# Mutational analysis of a nanobody designed against a GIY-YIG domain protein

The target is a bacterial GIY-YIG domain-containing protein.

Target sequence: MYYVYILRCSDDSFYVGSTEHLQARVHAHNSGRGATYTFKRRPVRLMYAEAFETETQAIKRERQLKRWSAAKKQSLLDGDIETLRRLSKRRAQLCDLKASSG

Starting nanobody, numbered sequentially rather than by an antibody scheme: QVQLVESGGGLVQPGGSLRLSCAASGFTFSKYFMTWVRQAPGKGPEWIATILLDGSTFYDDSTKGRFTISRDNAKNTLYLQMTSLKPEDTALYYCAKNYLNIAYIYNPEGLYRGPGTQVTVSS

Predicted starting complex, target first:
Amino acid sequence: MYYVYILRCSDDSFYVGSTEHLQARVHAHNSGRGATYTFKRRPVRLMYAEAFETETQAIKRERQLKRWSAAKKQSLLDGDIETLRRLSKRRAQLCDLKASSG
Amino acid sequence: QVQLVESGGGLVQPGGSLRLSCAASGFTFSKYFMTWVRQAPGKGPEWIATILLDGSTFYDDSTKGRFTISRDNAKNTLYLQMTSLKPEDTALYYCAKNYLNIAYIYNPEGLYRGPGTQVTVSS
Repeated sequence: MYYVYILRCSDDSFYVGSTEHLQARVHAHNSGRGATYTFKRRPVRLMYAEAFETETQAIKRERQLKRWSAAKKQSLLDGDIETLRRLSKRRAQLCDLKASSG
Repeated sequence: QVQLVESGGGLVQPGGSLRLSCAASGFTFSKYFMTWVRQAPGKGPEWIATILLDGSTFYDDSTKGRFTISRDNAKNTLYLQMTSLKPEDTALYYCAKNYLNIAYIYNPEGLYRGPGTQVTVSS
């Protein structure tokens, strides 16, 4: 199981990462054993996680989220829960919908 | 159809303990991140804890060390063991289903949740 996650840093910026061991990784960030970016911006809080069966899927999603602006990341976290609920319920159907609308 | 049914609430004195249970049905329980949320009268929903698919746990700071989230995938049941209860813990406690393979840790609004079980901490 691979996780893509979003942390909120102490300066209100976001950090996106991926890991097999989410709890240990978040602890590592807060103990100063994570990334240079988060070390300077501790404490960090886990805001969002998404699980994948393969590392390739997780890396692809991580790259996507890293390209998003802070505003897009905030929109994901704040107020688009109904859209994300639909996406969660209809993951396979979303792939079908994208194919049919393309 | 998705159902979540909480139980185990009640009236306890400060310093007391309760164990809440949440019976889940209508979905593949083991594939969902599960969350406990509470709501006191006149307040918005407050996230307490989330348990991940691998059994890792995350807690709100105000309940960390006092509350323990756990799950039994064979019984489709989520648990919250509460100790050292305080009057400010008085609330309606909800079991909440996160999304398939997605967890919102700090924003419980919009999650599917059961009817809740009342916990009242009073002397």

All structures and binding outcomes described here are computed predictions, and none comes from an experiment.

## 1. p.Phe58Glu

The starting design is the first template. Its CDR2 residue Phe58, here changed to glutamate, rests against target Leu22, Gln23, Val26 and Leu46. Predicted binding is far weaker, and the mutation is discarded. The variant cannot be placed reliably on the target, probably because a charged carboxylate is a poor substitute for an aromatic ring on this largely hydrophobic patch.

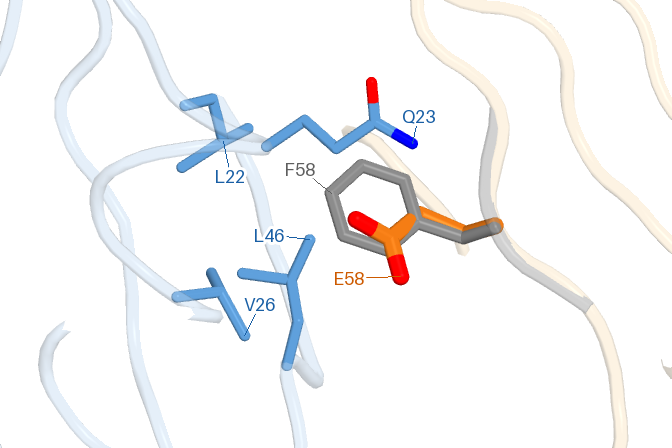
The p.Phe58Glu variant is laid onto the template's pose, with the old side chain gray, the new one orange, and target Leu22, Gln23, Val26 and Leu46 blue. The close-ups each come from a single predicted structure, whose polar contacts are dashed; a bond that most other predictions lack is treated as absent in the text.

## 2. p.Thr57Ala

Alanine replaces binder Thr57, whose backbone hydrogen-bonds to target Gln23. Predicted affinity is about the same, and the template keeps threonine. The bond persists, as expected of a contact made by the main chain.

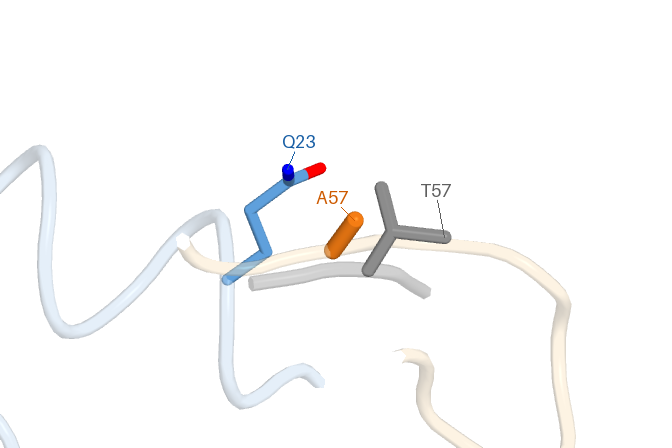
Mutation p.Thr57Ala is shown beside target Gln23.

## 3. p.Gly110Tyr

In CDR3, Gly110 makes a backbone hydrogen bond to target Arg85 and is mutated to tyrosine. The modelled interface is comparable, so the template stands. Tyr110 gives up that bond and lies against target Asp78 and Gly79, while binder Tyr104 also reaches Gly79. The gains and the loss may cancel.

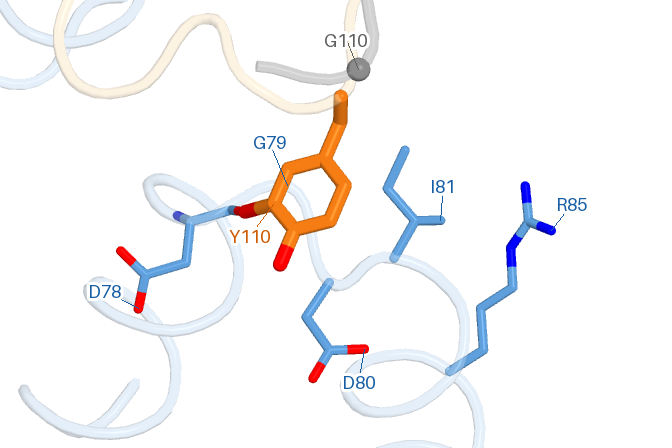
Mutation p.Gly110Tyr is shown with target Asp78, Gly79, Asp80, Ile81 and Arg85.

## 4. p.Leu53Phe

Leu53 of CDR2, which touches target Met1, becomes phenylalanine. Predicted binding is essentially unchanged, and leucine stays. The ring contacts target Ala51 as well as Met1, but extra nonpolar contact here appears to add little.

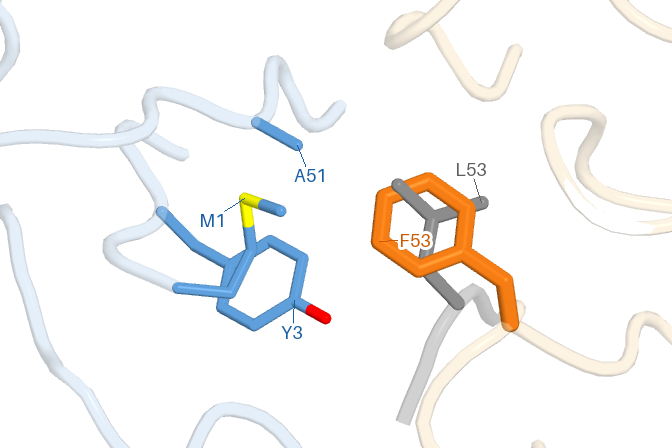
Target Met1, Tyr3 and Ala51 are drawn around p.Leu53Phe.

## 5. p.Phe58Tyr and p.Ala103Tyr

Tyrosine replaces both binder Phe58, on the target patch around Val26 and Leu46, and CDR3 Ala103, whose backbone pairs with that of target Ala49. Predicted affinity is much lower, and neither mutation is kept. No dependable binding mode emerges. A buried hydroxyl at 58 or added bulk at 103 could be responsible, but this variant does not separate them.

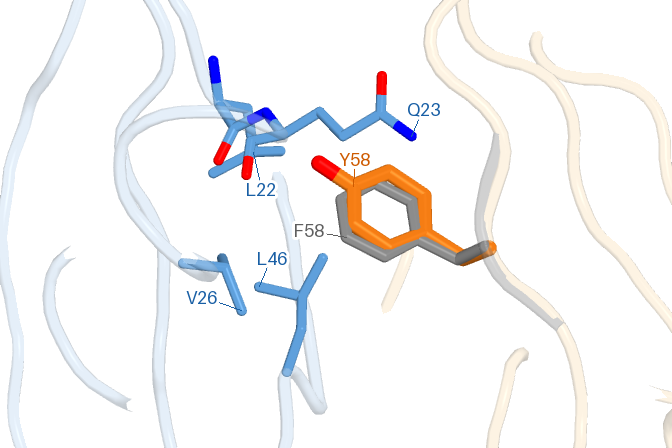
Mutation p.Phe58Tyr is superposed on the template's pose, with target Leu22, Gln23, Val26 and Leu46.

## 6. p.Asp54Trp

Asp54 in CDR2 sits against target Tyr3 and is exchanged for tryptophan. The modelled interface deteriorates sharply, so aspartate remains. The variant's position on the target is uncertain, leaving no contacts to interpret. The loop may depend on the carboxylate, lack room for an indole, or both.

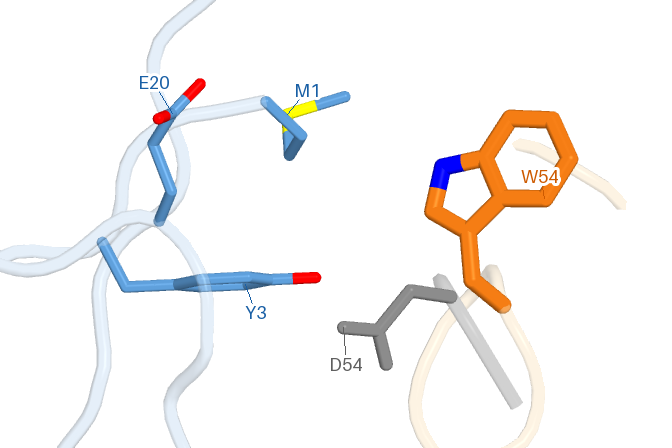
Mutation p.Asp54Trp is overlaid on the template's pose near target Met1, Tyr3 and Glu20.

## 7. p.Asn101Ser

Serine replaces CDR3 Asn101, which lies against target Ala51 and shares a main-chain hydrogen bond with it. Predicted affinity holds level, and the template is unchanged. Serine loses the packing but preserves the bond, suggesting that the backbone matters most here.

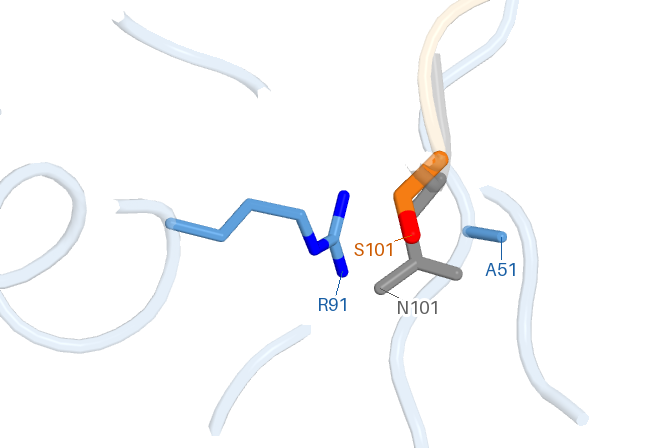
Mutation p.Asn101Ser is shown with target Ala51 and Arg91.

## 8. p.Tyr104Ile

Tyr104 of CDR3 contacts target Tyr48, Leu77 and Leu84 and hydrogen-bonds to the backbone of target Leu76. With isoleucine in its place, predicted binding is stronger, and this variant becomes the template. Ile104 keeps the same packing partners without the hydrogen bond, and binder Ile102 gains contact with target Leu87. A compact, branched hydrocarbon probably fits this leucine-rich surface better than a long ring with a polar tip.

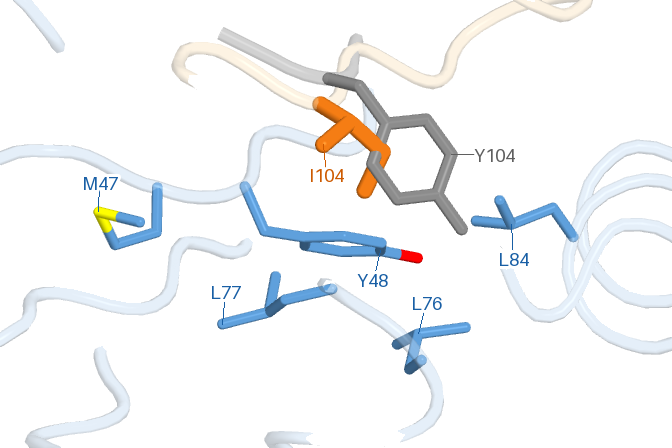
Target Met47, Tyr48, Leu76, Leu77 and Leu84 are drawn around p.Tyr104Ile.

## 9. p.Ile102Phe and p.Ile104Tyr

Binder Ile102, which touches target Tyr48, Glu50, Leu87 and Ser88, becomes phenylalanine. Binder Ile104, against target Tyr48, Leu77 and Leu84, reverts to tyrosine. The modelled interface deteriorates, and both isoleucines stay.

Phe102 retains only target Tyr48 and Glu50, while Tyr104 meets target Tyr48, Leu76, Leu77 and Gly79. Neither Tyr104 nor binder Tyr99 now reaches target Leu84. Reduced contact with the helical surface from Leu84 to Ser88 is a plausible cause, and the reversion alone might suffice, given variant 8.

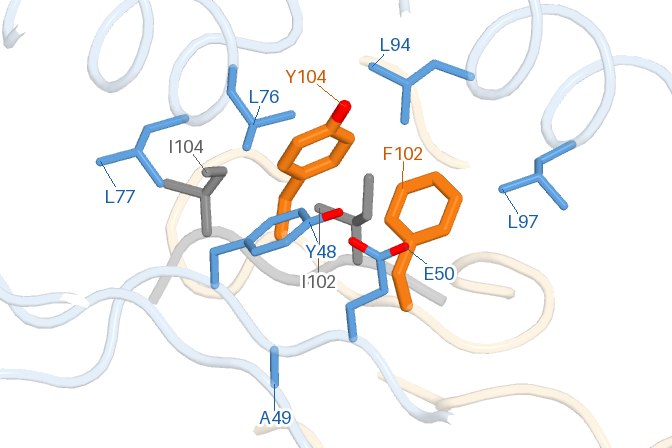
Mutations p.Ile102Phe and p.Ile104Tyr are shown with target residues including Tyr48, Glu50, Leu76 and Leu77.

## 10. p.Thr57Ala

Binder Thr57, bonded through its backbone to target Gln23, again becomes alanine, now in the template carrying Ile104. Predicted affinity is higher, and the mutation is carried forward. Ala57 makes the same bond, so the contacts do not explain why a change that is neutral in variant 2 helps here.

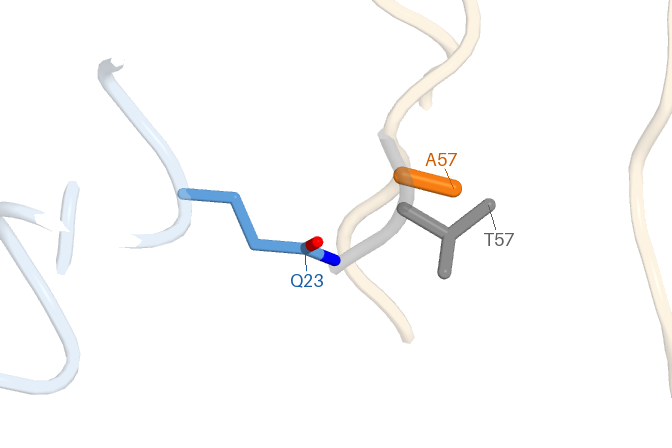
Target Gln23 is drawn next to p.Thr57Ala.

## 11. p.Ile104Met

Methionine replaces binder Ile104 among target Tyr48, Leu77 and Leu84. The result is weaker predicted binding, and isoleucine is retained. Met104 touches all of these and adds target Leu76, so lost contact is not the explanation. A flexible side chain may cost more to immobilize, or match the site less closely, than a β-branched one.

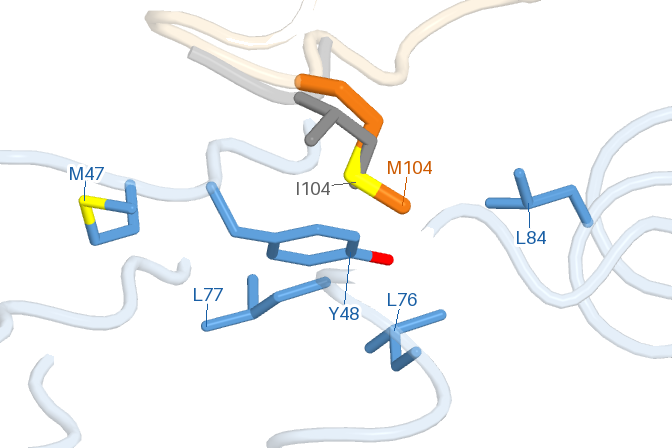
Mutation p.Ile104Met is shown with target Met47, Tyr48, Leu76, Leu77 and Leu84.

## 12. p.Leu100Tyr and p.Ala103Tyr

In CDR3, Leu100 touches target Ala92 and makes a backbone hydrogen bond to target Ser88, while Ala103 pairs with the backbone of target Ala49. When both become tyrosine, predicted affinity is lower, and the pair is dropped.

Both bonds survive. Tyr100 lies along target Ser88, Arg91, Ala92 and Cys95, and Tyr103 against target Leu46 and Ala49. Binder Lys31 also gains target Cys95, and binder Tyr99 gains target Arg85 and Ser88. This broader contact does not explain the decline, which cannot be assigned to either mutation.

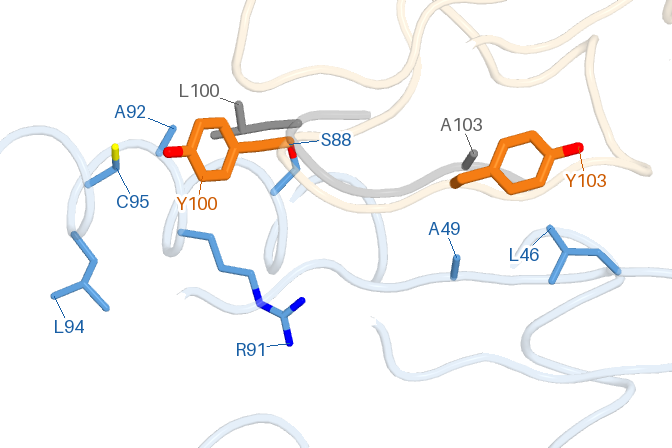
Mutations p.Leu100Tyr and p.Ala103Tyr appear with target residues including Leu46, Ala49, Ser88, Arg91, Ala92 and Cys95.

## 13. p.Ile105Pro

Proline replaces CDR3 Ile105, which rests on target Leu46 and Met47 and pairs with the Met47 backbone. Predicted binding is much weaker, and the template stands. Pro105 makes no consistent target contact, and the nanobody shifts. Binder Ala103 gains target Leu46, but binder Phe58 leaves target Val26, binder Tyr99 leaves target Leu84, and binder Asn101 loses its bond to target Ala51. Proline lacks an amide hydrogen and constrains the main chain, which probably disrupts pairing with the target strand.

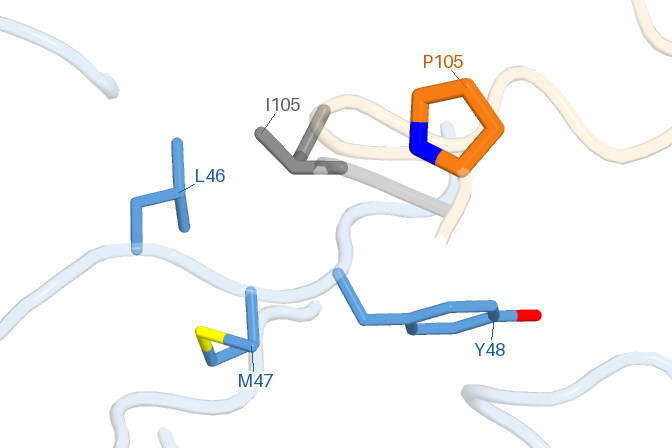
Mutation p.Ile105Pro is shown beside target Leu46, Met47 and Tyr48.

## 14. p.Phe58Gln

Binder Phe58, which in this template contacts target Gln23, Val26 and Leu46, becomes glutamine. The modelled interface deteriorates, so phenylalanine stays. The nanobody binds in a different arrangement, with Gln58 hydrogen-bonded to target Tyr3. Even an uncharged polar side chain seems unable to replace the ring on the hydrophobic patch.

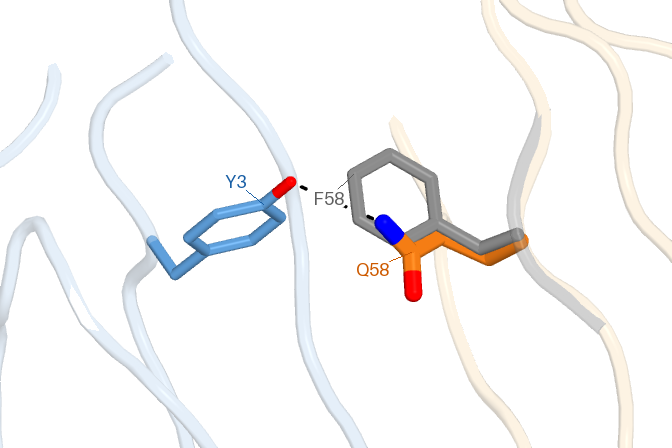
Mutation p.Phe58Gln is shown with target Tyr3, with the template laid onto the variant's pose.

## 15. p.Ala103Pro

Binder Ala103, the backbone partner of target Ala49, is changed to proline. Predicted affinity is far lower, and the mutation is rejected. No reliable placement is found. As at position 105, proline probably prevents main-chain pairing along the target strand.

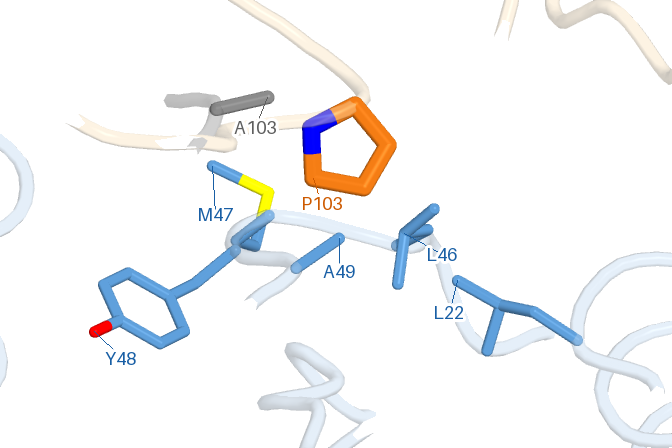
Mutation p.Ala103Pro is superposed on the template's pose, with target Leu22 and Leu46 to Ala49.

## 16. p.Phe33Tyr

Phe33 of CDR1, set against target Tyr3, Ala49 and Ala51, acquires a hydroxyl by becoming tyrosine. The modelled interface deteriorates severely, and phenylalanine is kept. Tyr33 only grazes target Tyr3 and Ala51. Binder Leu53 also loses target Met1, and binder Ile104 loses target Leu77. The site may offer neither space nor a partner for the hydroxyl, loosening the fit elsewhere.

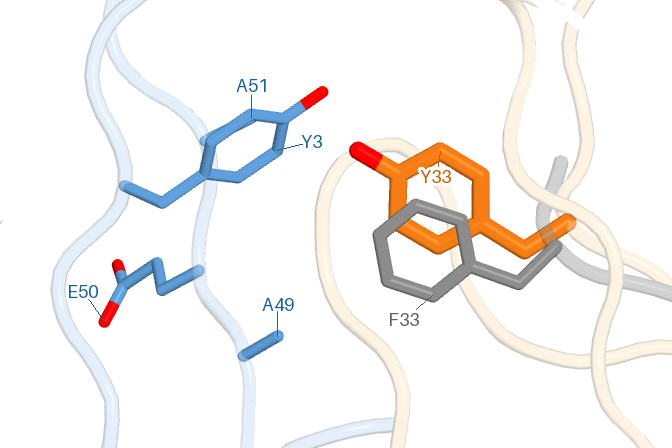
Target Tyr3, Ala49, Glu50 and Ala51 are drawn around p.Phe33Tyr.

## 17. p.Ile102Tyr

Tyrosine replaces binder Ile102, which contacts target Tyr48, Glu50, Leu87 and Ser88. Predicted binding is similar, and the template keeps isoleucine. Tyr102 holds only target Tyr48 and Glu50. Binder Tyr99 and Ile104 lose target Leu84, while binder Asp54 gains contact with target Tyr3, perhaps in compensation. This tolerance of a ring suggests that the reversion at 104 is the costlier part of variant 9.

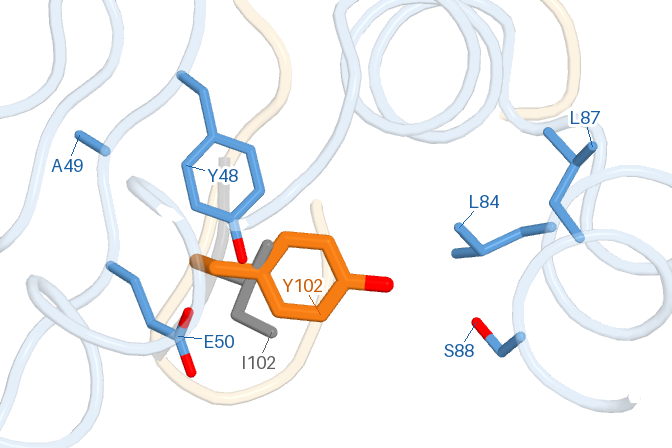
Mutation p.Ile102Tyr is shown with target Tyr48, Ala49, Glu50, Leu84, Leu87 and Ser88.

## 18. p.Asp54Asn

Binder Asp54, in only marginal contact with target Tyr3 in this template, becomes asparagine. Predicted affinity is lower, so aspartate remains. Asn54 meets Tyr3 just as lightly, and binder Leu53 loses target Met1. Since the size hardly changes, the carboxylate may matter through its charge or by shaping CDR2, though its direct contacts do not settle this.

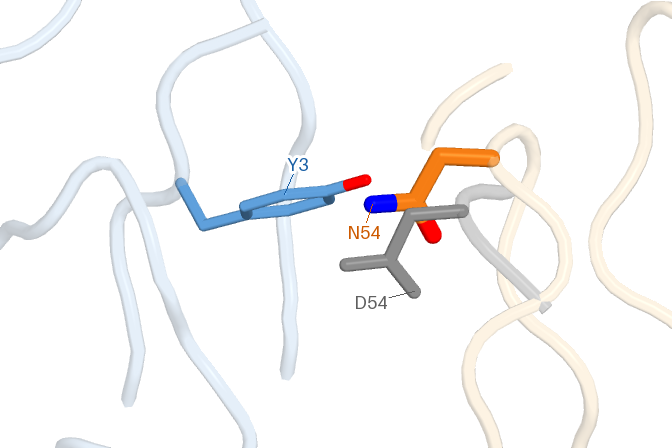
Mutation p.Asp54Asn is shown beside target Tyr3.

## 19. p.Leu100Glu and p.Ile105Leu

Glutamate replaces binder Leu100, which touches target Ala92 and bonds through its backbone to target Ser88. Leucine replaces binder Ile105, which lies on target Leu46 and Met47 and pairs with the latter's backbone. The modelled interface improves, and both mutations enter the template.

Glu100 merely brushes target Ser88 and Arg91, while Leu105 preserves the packing and backbone bond. Glutamate may benefit from the positive charge of Arg91, or leucine may sit more comfortably on the strand, but neither effect is isolated.

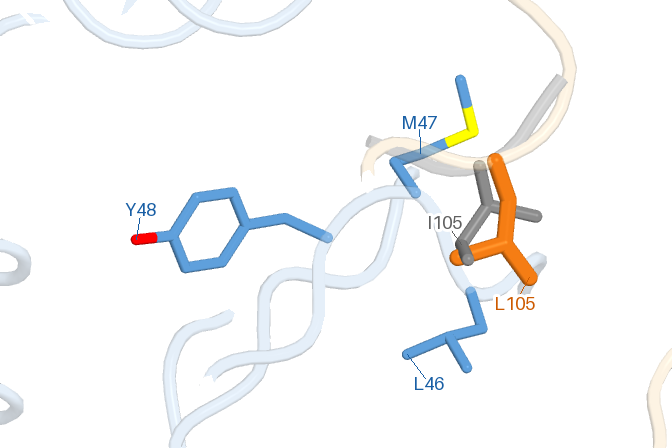
Target Leu46, Met47 and Tyr48 are drawn beside p.Ile105Leu.

## Final design and target preferences

The best design is variant 19, which carries p.Thr57Ala, p.Leu100Glu, p.Tyr104Ile and p.Ile105Leu. Its predicted binding is far stronger than that of the starting nanobody, and its interface is modelled with confidence.

Final sequence: QVQLVESGGGLVQPGGSLRLSCAASGFTFSKYFMTWVRQAPGKGPEWIATILLDGSAFYDDSTKGRFTISRDNAKNTLYLQMTSLKPEDTALYYCAKNYENIAILYNPEGLYRGPGTQVTVSS

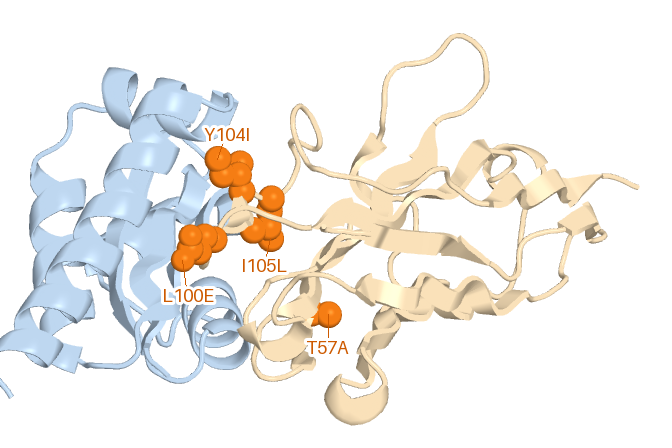
The final complex is shown with the target pale blue, the binder pale orange, and side chains that differ from the start as orange spheres.

The predictions favor a CDR3 that runs along the target's strand, with the backbones of binder residues 101, 103 and 105 bonded to target Ala51, Ala49 and Met47, respectively. Asparagine or serine serves at 101, alanine at 103, and leucine or isoleucine at 105. Between them, binder Ile102 and Ile104 reach the target's helical leucines. Position 104 prefers isoleucine to tyrosine or methionine, whereas 102 also tolerates tyrosine.

Outside CDR3, the predictions favor phenylalanine at binder position 33, against target Tyr3 and Ala49, and at 58, against target Leu22, Gln23, Val26 and Leu46. Binder Asp54 is worth preserving despite its scant contact. Binder Ala57 helps only in the template carrying Ile104, and Glu100 is supported only together with Leu105.

The changes to avoid in the binder are proline at 103 or 105, glutamate or glutamine at 58, tyrosine at 33, and tryptophan or asparagine at 54. Larger aromatic residues that add contacts, whether at 53, at 110, or at 100 and 103 together, bring no gain in predicted affinity.